Mutating a minibinder against a DinB family protein

The surface that the binder covered on this DinB family protein from Bacteroidota was built around a long helix near the target's C terminus, with neighbouring helices and loops on either side. It mixed aromatic and aliphatic side chains with charged ones. The binder was a helical miniprotein of 92 residues.

Target sequence: MPRVLIDNIIRQLNEIQEGSLWFDQCFKDKIDGLSEDEAFTRPIPEVHSVAEHISHMLEWRKECILRYQGGKIELMNSPDDWKDNDQLRKFGWTNLKNDLYKSRTELIDLFEGRDDTYLETRFQNTEYNFHYLIEGILQHDLYHLGQIGVTIKLLNLS

Starting binder sequence: MSERERRRRELRRRLHELGLAYIELDRSDAGDPEEYIRRFRALRREEFRIMREYRELFREGDPEDNANVLLDMAFVYGGGSPEAVRAFLERY

The two are predicted to dock like this:
């Protein structure tokens, strides 16, 4: 059976983290040069810090992995959805970045030995399948890529 | 396609365009700081408007018709379950 959809998903996961996007810089290009203090600064009151965005993305990647494995966490009703800077500083910026980068590999590993029919697996009793879930993560990543870029630019203005 | 499904798909399209708009704002020259912040705040207002419209769509819907709305909102709120979104909306 073909693996075209999975290969495209894997390509996108790689490109958004450390590749060449035709429309923006990848995550590593945006954040690897940030100091710890920059990562934890909210440049204006209504903007989450870069670290808060990264943690939010990481937790939703973990939720996606758990759902592929037959579990779930009610992340929306959890303080883990948006951990605050004080909590994240204890964890550390280097550790947070490394966990995000490792999560790309963990997402890719969901597809080891699979073909495109695996994406048709229904998530619990919903109308949506594993394809919808991973495409959602890709879209969510891109959404926050833009917000992180704006956040960094706002840091440079203040 | 039903009117509700049409409205849901329109909201999802607007959310996609908003994500692209954040990327475009990131890539643009900052120029005048006040103007840059005004552009950011305009995107935030559109974001809140989209979320409010999703909430309205949920409240207008039949429980059987809300599954797709709840899943869309789950992705907007970071991929939560439809059940968690329903509980949240029924509380607030």
């Amino acid at each position: 059976m073909p693996r075209v959809l999975i290969d495209n998903i894997i390509r996108q996961l790689n490109e958004i983290q450390e590749g060449s996007l035709w429309f923006d810089q990848c995550f590593k290009d945006k954040i690897d040069g940030l100091s710890e203090d920059e990562a934890f600064t909210r440049p204006i009151p209504e903007v989450h810090s870069v670290a808060e965005h990264i943690s939010h993305m990481l937790e939703w990647r973990k939720e996606c992995i758990l759902r592929y494995q037959g579990g779930k966490i009610e992340l929306m009703n959890s303080p883990d959805d948006w951990k605050d800077n004080d909590q994240l500083r204890k964890f550390g910026w280097t550790n947070l970045k490394n966990d995000l980068y490792k999560s790309r590999t963990e997402l890719i590993d969901l597809f080891e030995g699979r073909d495109d029919t695996y994406l048709e697996t229904r998530f619990q009793n919903t109308e949506y399948n594993f394809h919808y879930l991973i495409e959602g993560i890709l879209q969510h990543d891109l959404y926050h890529l833009g917000q992180i870029g704006v956040t960094i630019k706002l840091l440079n203005l203040s | 396609m039903s009117e509700r499904e049409r409205r849901r798909r329109e909201l999802r399209r607007r959310l996609h365009e908003l994500g692209l708009a954040y990327i475009e704002l990131d890539r643009s020259d900052a120029g005048d700081p006040e103007e840059y912040i005004r552009r950011f705040r305009a995107l935030r207002r559109e974001e809140f408007r989209i979320m409010r419209e999703y909430r309205e769509l949920f409240r207008e819907g039949d429980p059987e018709d809300n599954a797709n709305v709840l899943l869309d909102m789950a992705f907007v709120y970071g991929g939560g379950s439809p059940e968690a979104v329903r509980a949240f909306l029924e509380r607030y």

All the structures and binding changes described here were computed, and none was measured in the lab. A script chose the mutations, applying each step to the best design so far.

Step 1 made Tyr36→Arg and Tyr77→Phe in the binder. In silico, affinity fell far below that of the starting design. Tyr36, on helix 2, had rested against the target's Lys153, Leu154 and Leu157, and Tyr77, in a loop, against its Met76. The variant could not be placed reliably. Putting a charge beside leucines was a plausible cost, but the two mutations were not separated.

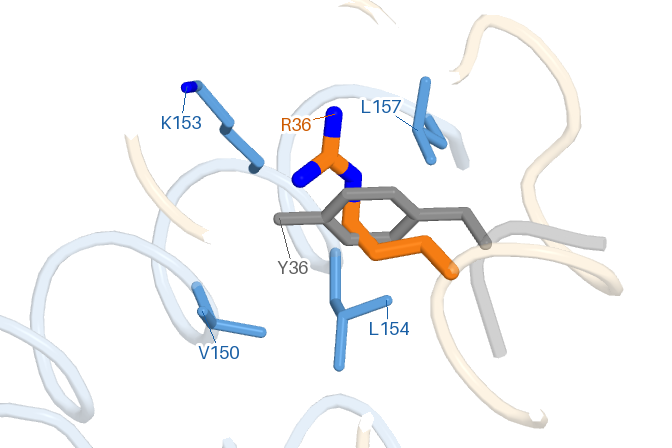
Tyr36→Arg, with the old side chain in gray, the new one in orange, and target Val150, Lys153, Leu154 and Leu157 in blue. Only one of the repeated predictions is pictured each time, with dashes for its possible hydrogen bonds; the discussion ignores those that don't recur across predictions.

In step 2, carrying Phe75→Tyr, the binder was predicted to bind like the starting design, which stayed in place. This helix 3 ring left the target's Tyr132 and Gly136 for Gln139, and binder Ser81 lost its hydrogen bond to target Glu74. The gains and losses apparently balanced.

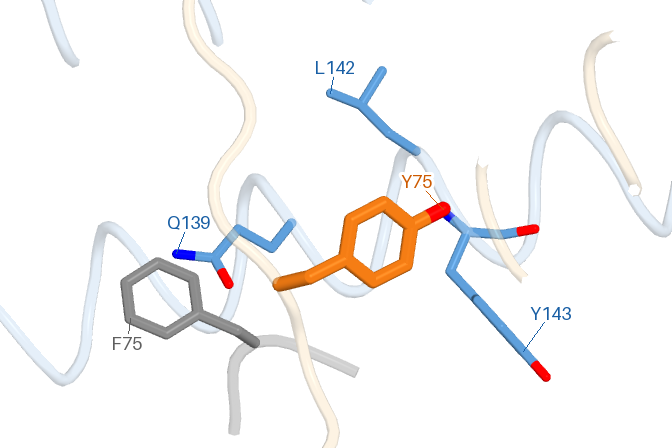
Phe75→Tyr near target Gln139, Leu142 and Tyr143, with the old binder laid onto the new pose.

Step 3 built Leu18→Val and Asp26→Pro into helix 1, giving a weaker predicted binder. Leu18 had only grazed the target's Tyr143, whereas Asp26 had formed a salt bridge with its Lys30 and a backbone hydrogen bond to its Lys153. No trustworthy pose emerged. I suspect the proline, which removes the charge and tends to disrupt helices, though the valine may have contributed.

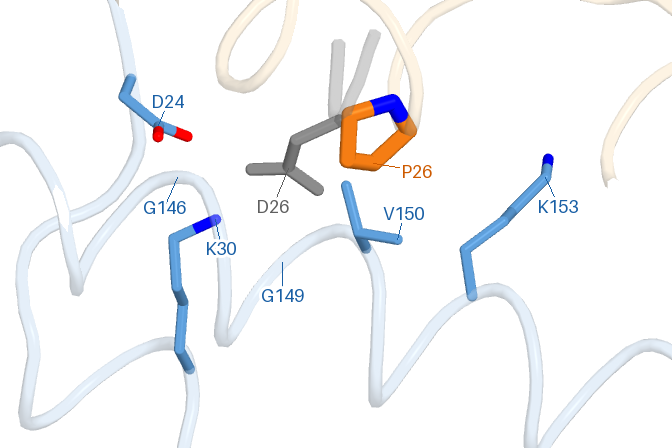
Asp26→Pro beside target Asp24, Lys30, Gly149 and Lys153.

Step 4 was Leu70→Glu, on helix 3. By the model's reckoning, this was a far stronger binder, and it became the best design so far. The leucine had had no consistent partner. The glutamate formed a salt bridge with the target's Lys72 and lay against Met76, despite the like charge of Glu74 nearby. The pose also shifted: binder Glu47 gained a hydrogen bond to target Gln147, and binder Ala67 and Asn68 met target Thr126 and Glu127. The benefit may have come as much from this reseating as from the charge pair.

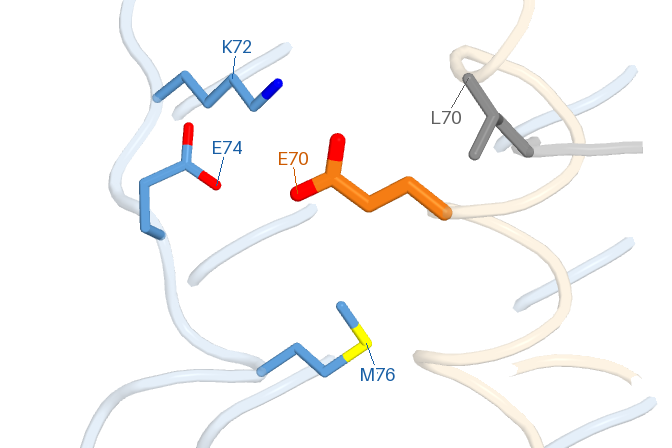
Leu70→Glu beside target Lys72, Glu74 and Met76.

Step 5 combined Arg12→Val, Leu25→Trp and Phe75→Leu. Computed affinity declined sharply relative to the best design so far. The binder took a different pose, in which Trp25 touched the target's Leu154 as well as Val150. However, Val12 lacked the arginine's hydrogen bond to target Tyr132, and Leu75 lacked the ring's contact with target His140. Neither shorter side chain found a steady partner, which probably outweighed the tryptophan's added packing.

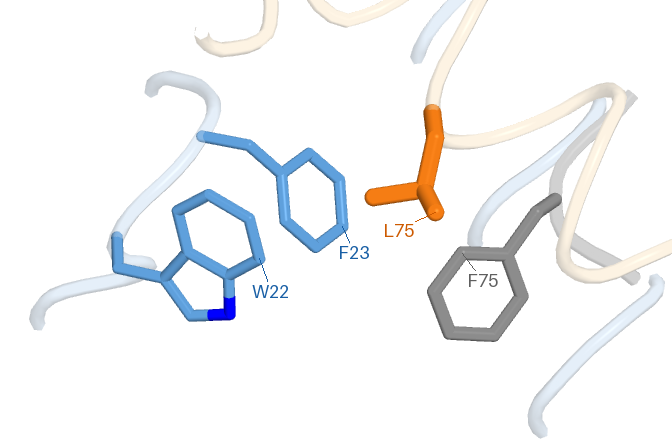
Phe75→Leu with target Trp22 and Phe23, the old binder superimposed on the new pose.

With Leu71→Ile and Ala74→Ser in step 6, the binder was predicted to bind better, and both helix 3 mutations were carried forward. Ile71 kept the leucine's contacts with the target's Tyr128, Tyr132 and Leu133 and added Phe123, while Ser74 lay against target Trp60 as the alanine had. Binder Arg8 gained a salt bridge to target Glu127 and a hydrogen bond to Tyr128, and binder Asn68 bonded to the Glu127 backbone. Isoleucine's branching may have suited this aromatic patch, but the credit belongs to the pair.

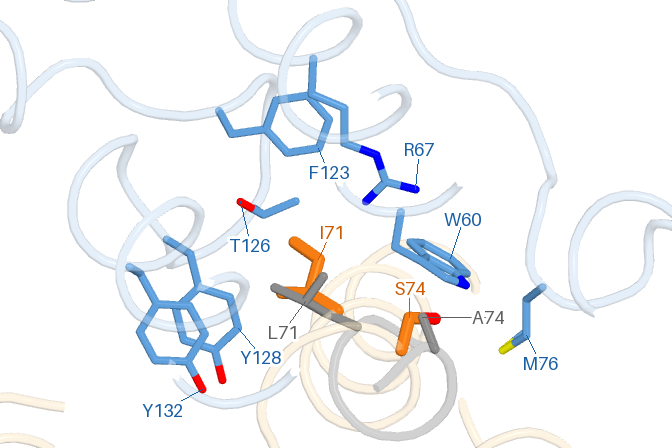
Leu71→Ile and Ala74→Ser among target Trp60, Arg67, Phe123, Tyr128 and Tyr132.

Step 7 added Leu18→Lys, Leu20→Phe and Glu70→Tyr to that design, producing a much weaker binder in the model. Phe20 found the target's Leu142, and Tyr70 hydrogen-bonded to the target backbone at Ile73, Leu75 and Met76, whereas Glu70 had by then only brushed Lys72 and Met76. Yet positions 15 and 18 of binder helix 1 loosened their hold on target Tyr143, and binder Glu47 lost its bond to Gln147. The new contacts seemingly could not repay the losses on the target's long helix.

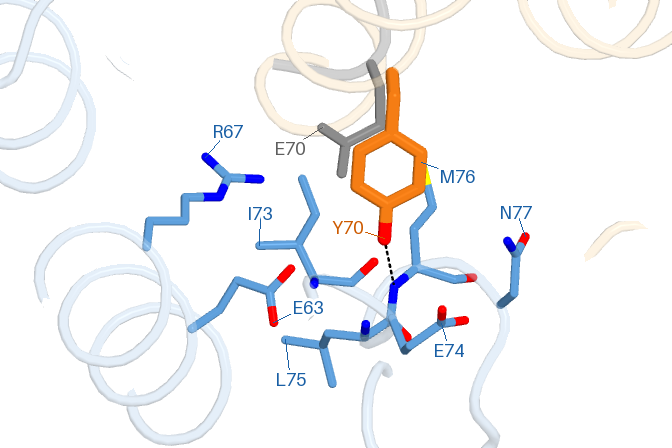
Glu70→Tyr beside target Ile73, Glu74, Leu75 and Met76.

Step 8 made the reversion Ile71→Leu together with Ser74→Gln and Tyr77→Phe. The model judged this a weaker binder than the best design so far. Gln74 made a backbone hydrogen bond to the target's His140, and Phe77 did likewise to His56 and Trp82. But Leu71 gave up target Phe123, and the salt bridge and backbone bond to target Glu127 disappeared. Undoing those gains of step 6 was a likely cause.

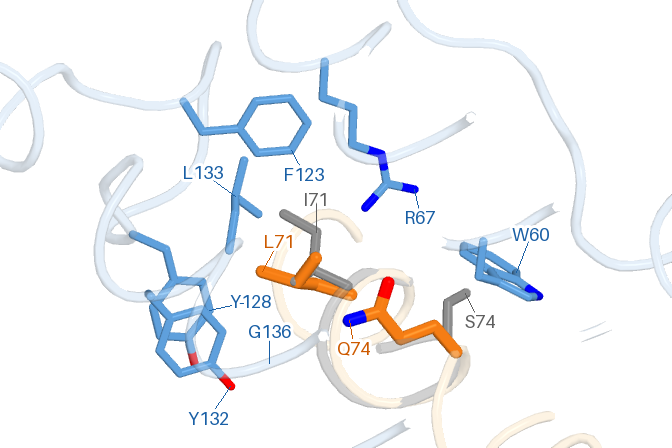
Ile71→Leu and Ser74→Gln among target Trp60, Phe123, Tyr128, Tyr132 and Leu133.

Step 9 paired Leu20→Met with Tyr22→Phe on helix 1, and in silico affinity declined. Neither residue at position 20 engaged the target steadily. Phe22 still lay on the target's Tyr143 and Gln147 but no longer reached Gly146. Glycine leaves a hollow on a helix surface, and the longer tyrosine may have filled it better.

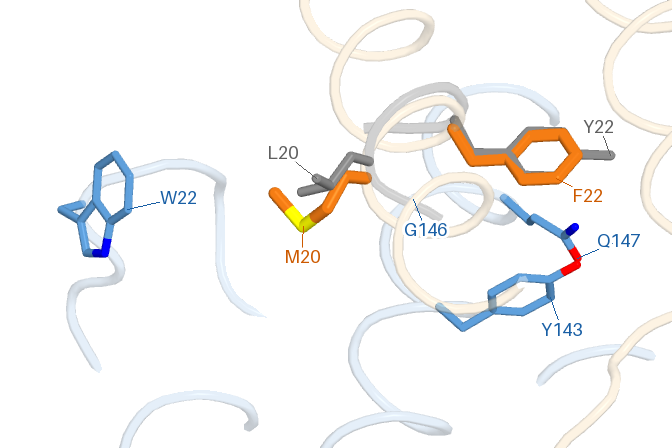
Tyr22→Phe and Leu20→Met with target Trp22, Tyr143, Gly146 and Gln147.

Carrying Phe40→Tyr in step 10, the binder was expected to bind about as well as the best design so far, and the mutation was not kept. On helix 2, the phenylalanine had touched the target's Ile44, Val47, Val150 and Leu154, while the more polar tyrosine retained only Val47. The contacts did not explain why this cost so little.

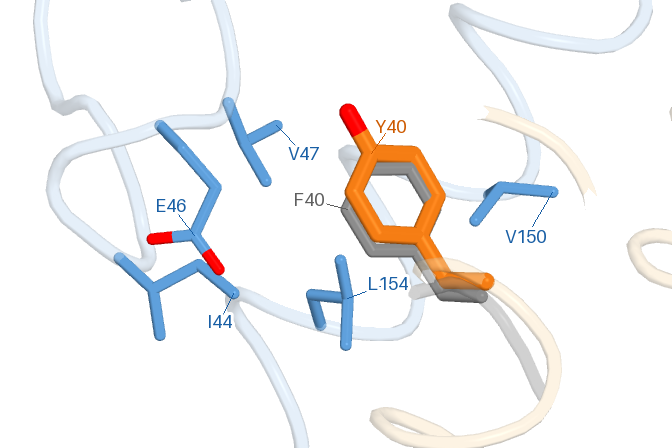
Phe40→Tyr near target Ile44, Val47, Val150 and Leu154.

The step 11 variant was built with Ser28→Phe, Glu47→Asp and Phe75→Met. It was by far the weaker predicted binder. Position 28 kept its backbone bond to the target's Lys153. Asp47, a methylene shorter than glutamate, still bonded to target Tyr143 but lost its packing there and its bond to Gln147. Position 75 moved from target Leu133 and Gly136 to Gln139 and His140, and the binder's Arg8 salt bridge broke. Both the shortened acid and the missing ring could have mattered.

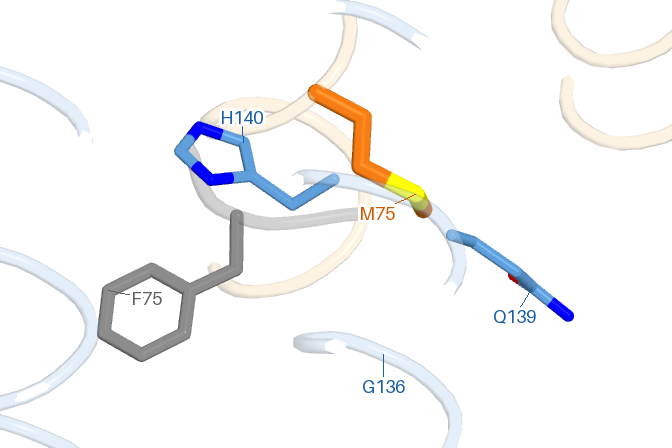
Phe75→Met near target Gly136, Gln139 and His140, with the old binder laid onto the new pose.

Step 12, Gly19→Ser, gave what the model reckoned an equally good binder, so the glycine stayed. It had scarcely reached the target's Tyr143 from helix 1, whereas serine packed against that ring. There seemed to be room for a small side chain, but little reward.

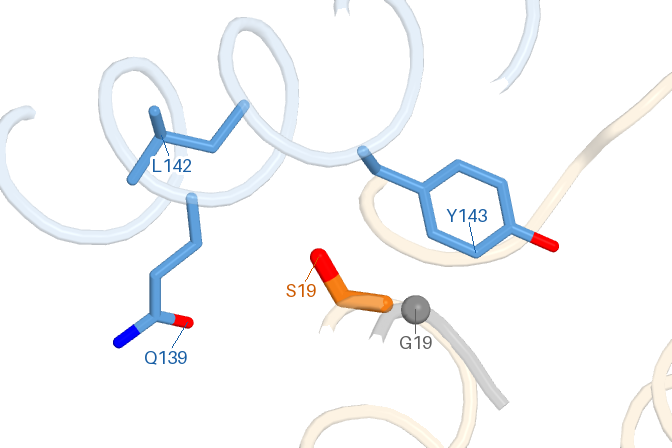
Gly19→Ser beside target Gln139, Leu142 and Tyr143.

Step 13 introduced Asp26→Gln, Ala30→Val and Tyr92→Lys. Modelled affinity dropped steeply. Gln26 hydrogen-bonded to the target's Asp24 and Lys30, removing a like-charge pairing but giving up the Lys30 salt bridge and the backbone bond to Lys153. Val30 lost the alanine's contact with target Leu157, and position 92 had no stable contact either way. Binder Arg8 also released target Glu127 and Tyr128, so the damage may have been spread across the interface.

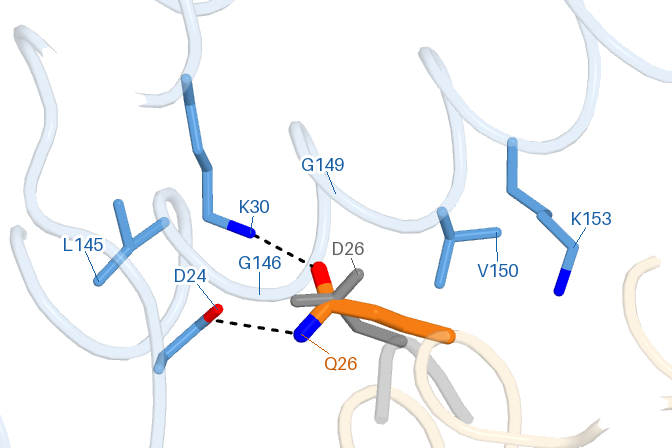
Asp26→Gln among target Asp24, Lys30, Gly149, Val150 and Lys153.

Carrying Arg4→Ala, Phe40→Tyr and Tyr77→Ser in step 14, the binder was predicted to bind better, and all three were kept. Position 4 had no steady partner before or after, and Tyr40 again held only the target's Val47. Tyr77 had by now lost regular contact, whereas Ser77 nestled against target Trp60, hydrogen-bonded to Asp81, and made backbone bonds to His56 and Trp82. Since Phe40→Tyr alone had been neutral, a small polar residue fitting this site is an attractive explanation, though the serine was never isolated.

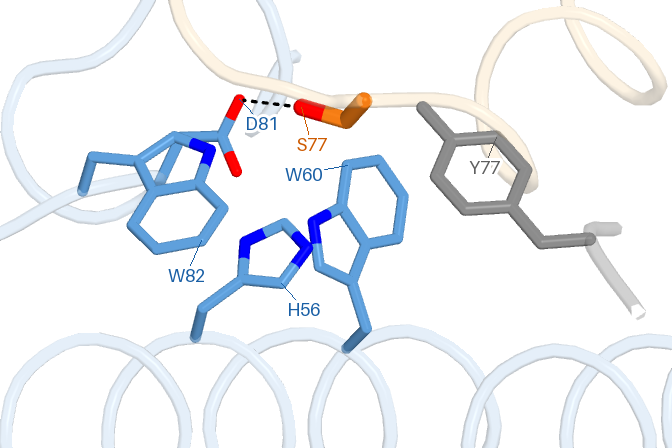
Tyr77→Ser among target His56, Trp60, Asp81 and Trp82, the old binder superimposed on the new pose.

Step 15 built Arg27→Ser and Ile71→Ala into this new design, and the computed result was a weaker binder. Arg27 had lain against the target's Phe23 and bonded to its backbone, while serine hardly reached it. Ala71 kept target Tyr128 but lost Phe123 and Tyr132. Both truncations stripped packing from aromatic rings, and either could explain the decline.

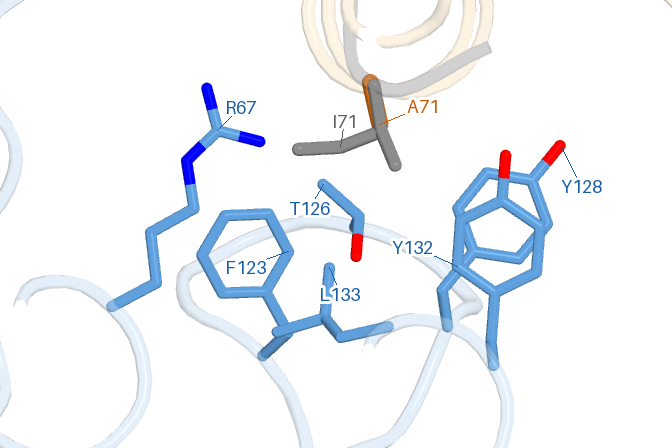
Ile71→Ala near target Phe123, Tyr128, Tyr132 and Leu133.

Step 16 brought Arg12→Met, Ser28→Tyr and Ala30→Tyr. By the model's estimate, binding was weaker. Methionine did not replace the arginine's hydrogen bond to the target's Tyr132. In the loop after helix 1, Tyr28 preserved the backbone bond to target Lys153, but Tyr30 lost the alanine's packing on Lys153 and Leu157, perhaps through excess bulk. Binder Arg41 also lost its salt bridge with target Glu46.

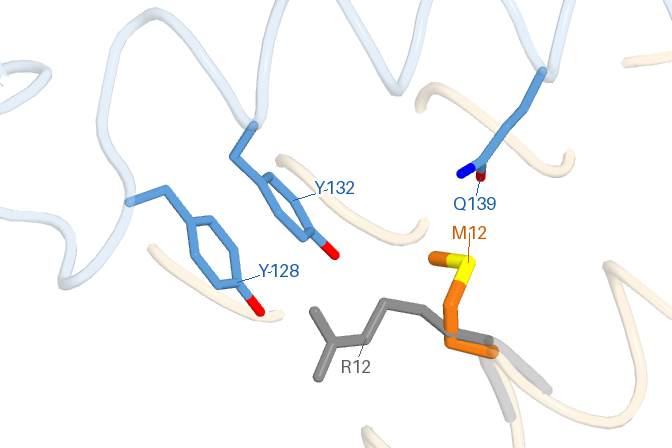
Arg12→Met near target Tyr128, Tyr132 and Gln139.

Step 17 was Phe58→Tyr, and in silico its affinity was on par with the best design so far, which was retained. Neither ring, on helix 2, made lasting contact with the target. Binder Ser77 gained hydrogen bonds to target His144 and Gln147, without evident benefit.

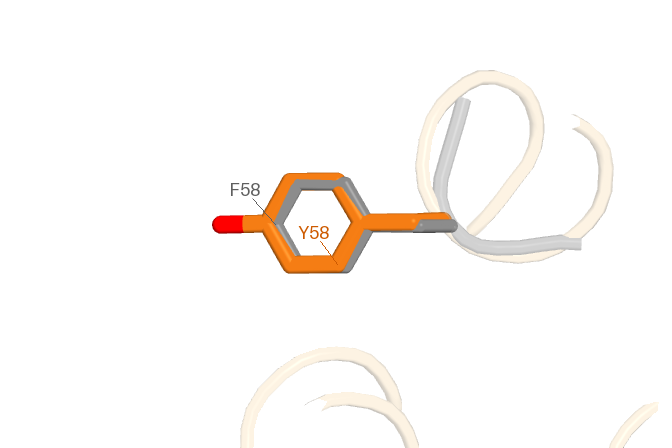
Phe58→Tyr, with no target residue close enough to be drawn.

With Gly78→Ser in step 18, the binder was predicted to bind much as before, and the mutation was not adopted. The loop glycine had only skimmed the target's His48 and Trp82, and serine skimmed His48 alone, so there was probably little at stake.

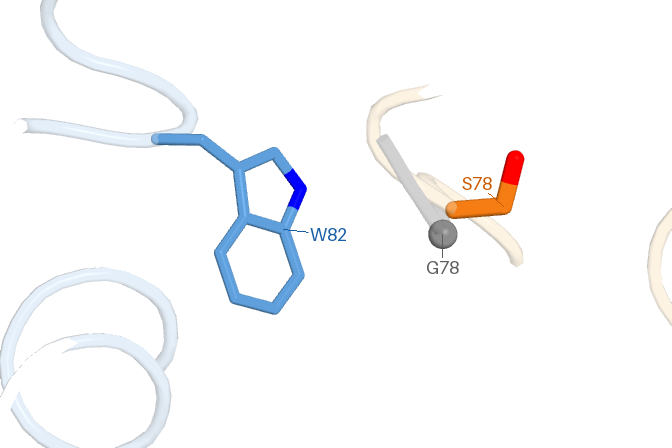
Gly78→Ser beside target Trp82.

The best design overall was that of step 14, carrying Arg4→Ala, Phe40→Tyr, Leu70→Glu, Leu71→Ile, Ala74→Ser and Tyr77→Ser. Its interface was modelled with confidence, and it was predicted to bind far better than the starting design.

Final binder sequence: MSEAERRRRELRRRLHELGLAYIELDRSDAGDPEEYIRRYRALRREEFRIMREYRELFREGDPEDNANVEIDMSFVSGGGSPEAVRAFLERY

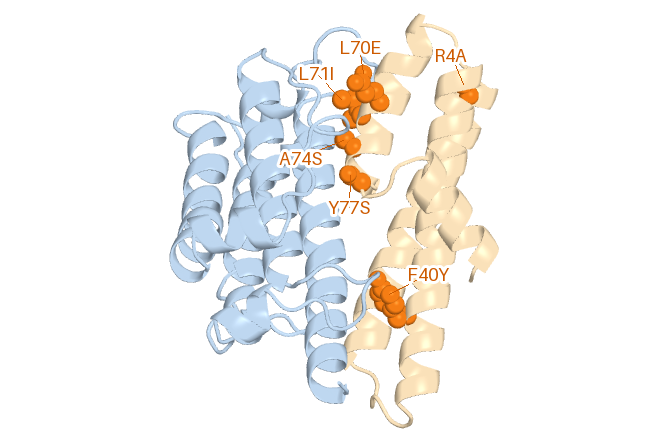
The whole final complex, with the target in pale blue, the binder in pale orange, and side chains that differ from the start as orange spheres.

The predictions favour a binder that covers the target's long helix closely. That means leucines at binder positions 15 and 18 against target Tyr143, Tyr22 over target Gly146, and a full-length glutamate at 47 to reach both Tyr143 and Gln147. Farther along, an aromatic residue at 36 and a small one at 30 cover target Lys153 and Leu157. Beside them, binder Asp26 pairs with target Lys30, and Arg27 lies on target Phe23.

Around that core, they favour glutamate at binder position 70 near target Lys72, the only mutation predicted to help on its own. They also favour a branched hydrophobic residue at 71 against target Phe123, Tyr128 and Tyr132, an aromatic ring at 75, serines at 74 and 77 by target Trp60, and arginines at 8 and 12 for target Glu127 and Tyr132.

They argue against proline or a lost charge at binder position 26, positive charges at 18 and 36, bulk at 30, and shorter side chains at 12, 27, 47 and 71, although these warnings all rest on mutations made in groups. Conservative changes at 19, 40, 58 and 78 made little predicted difference, and new contacts often failed to compensate when established ones were given up.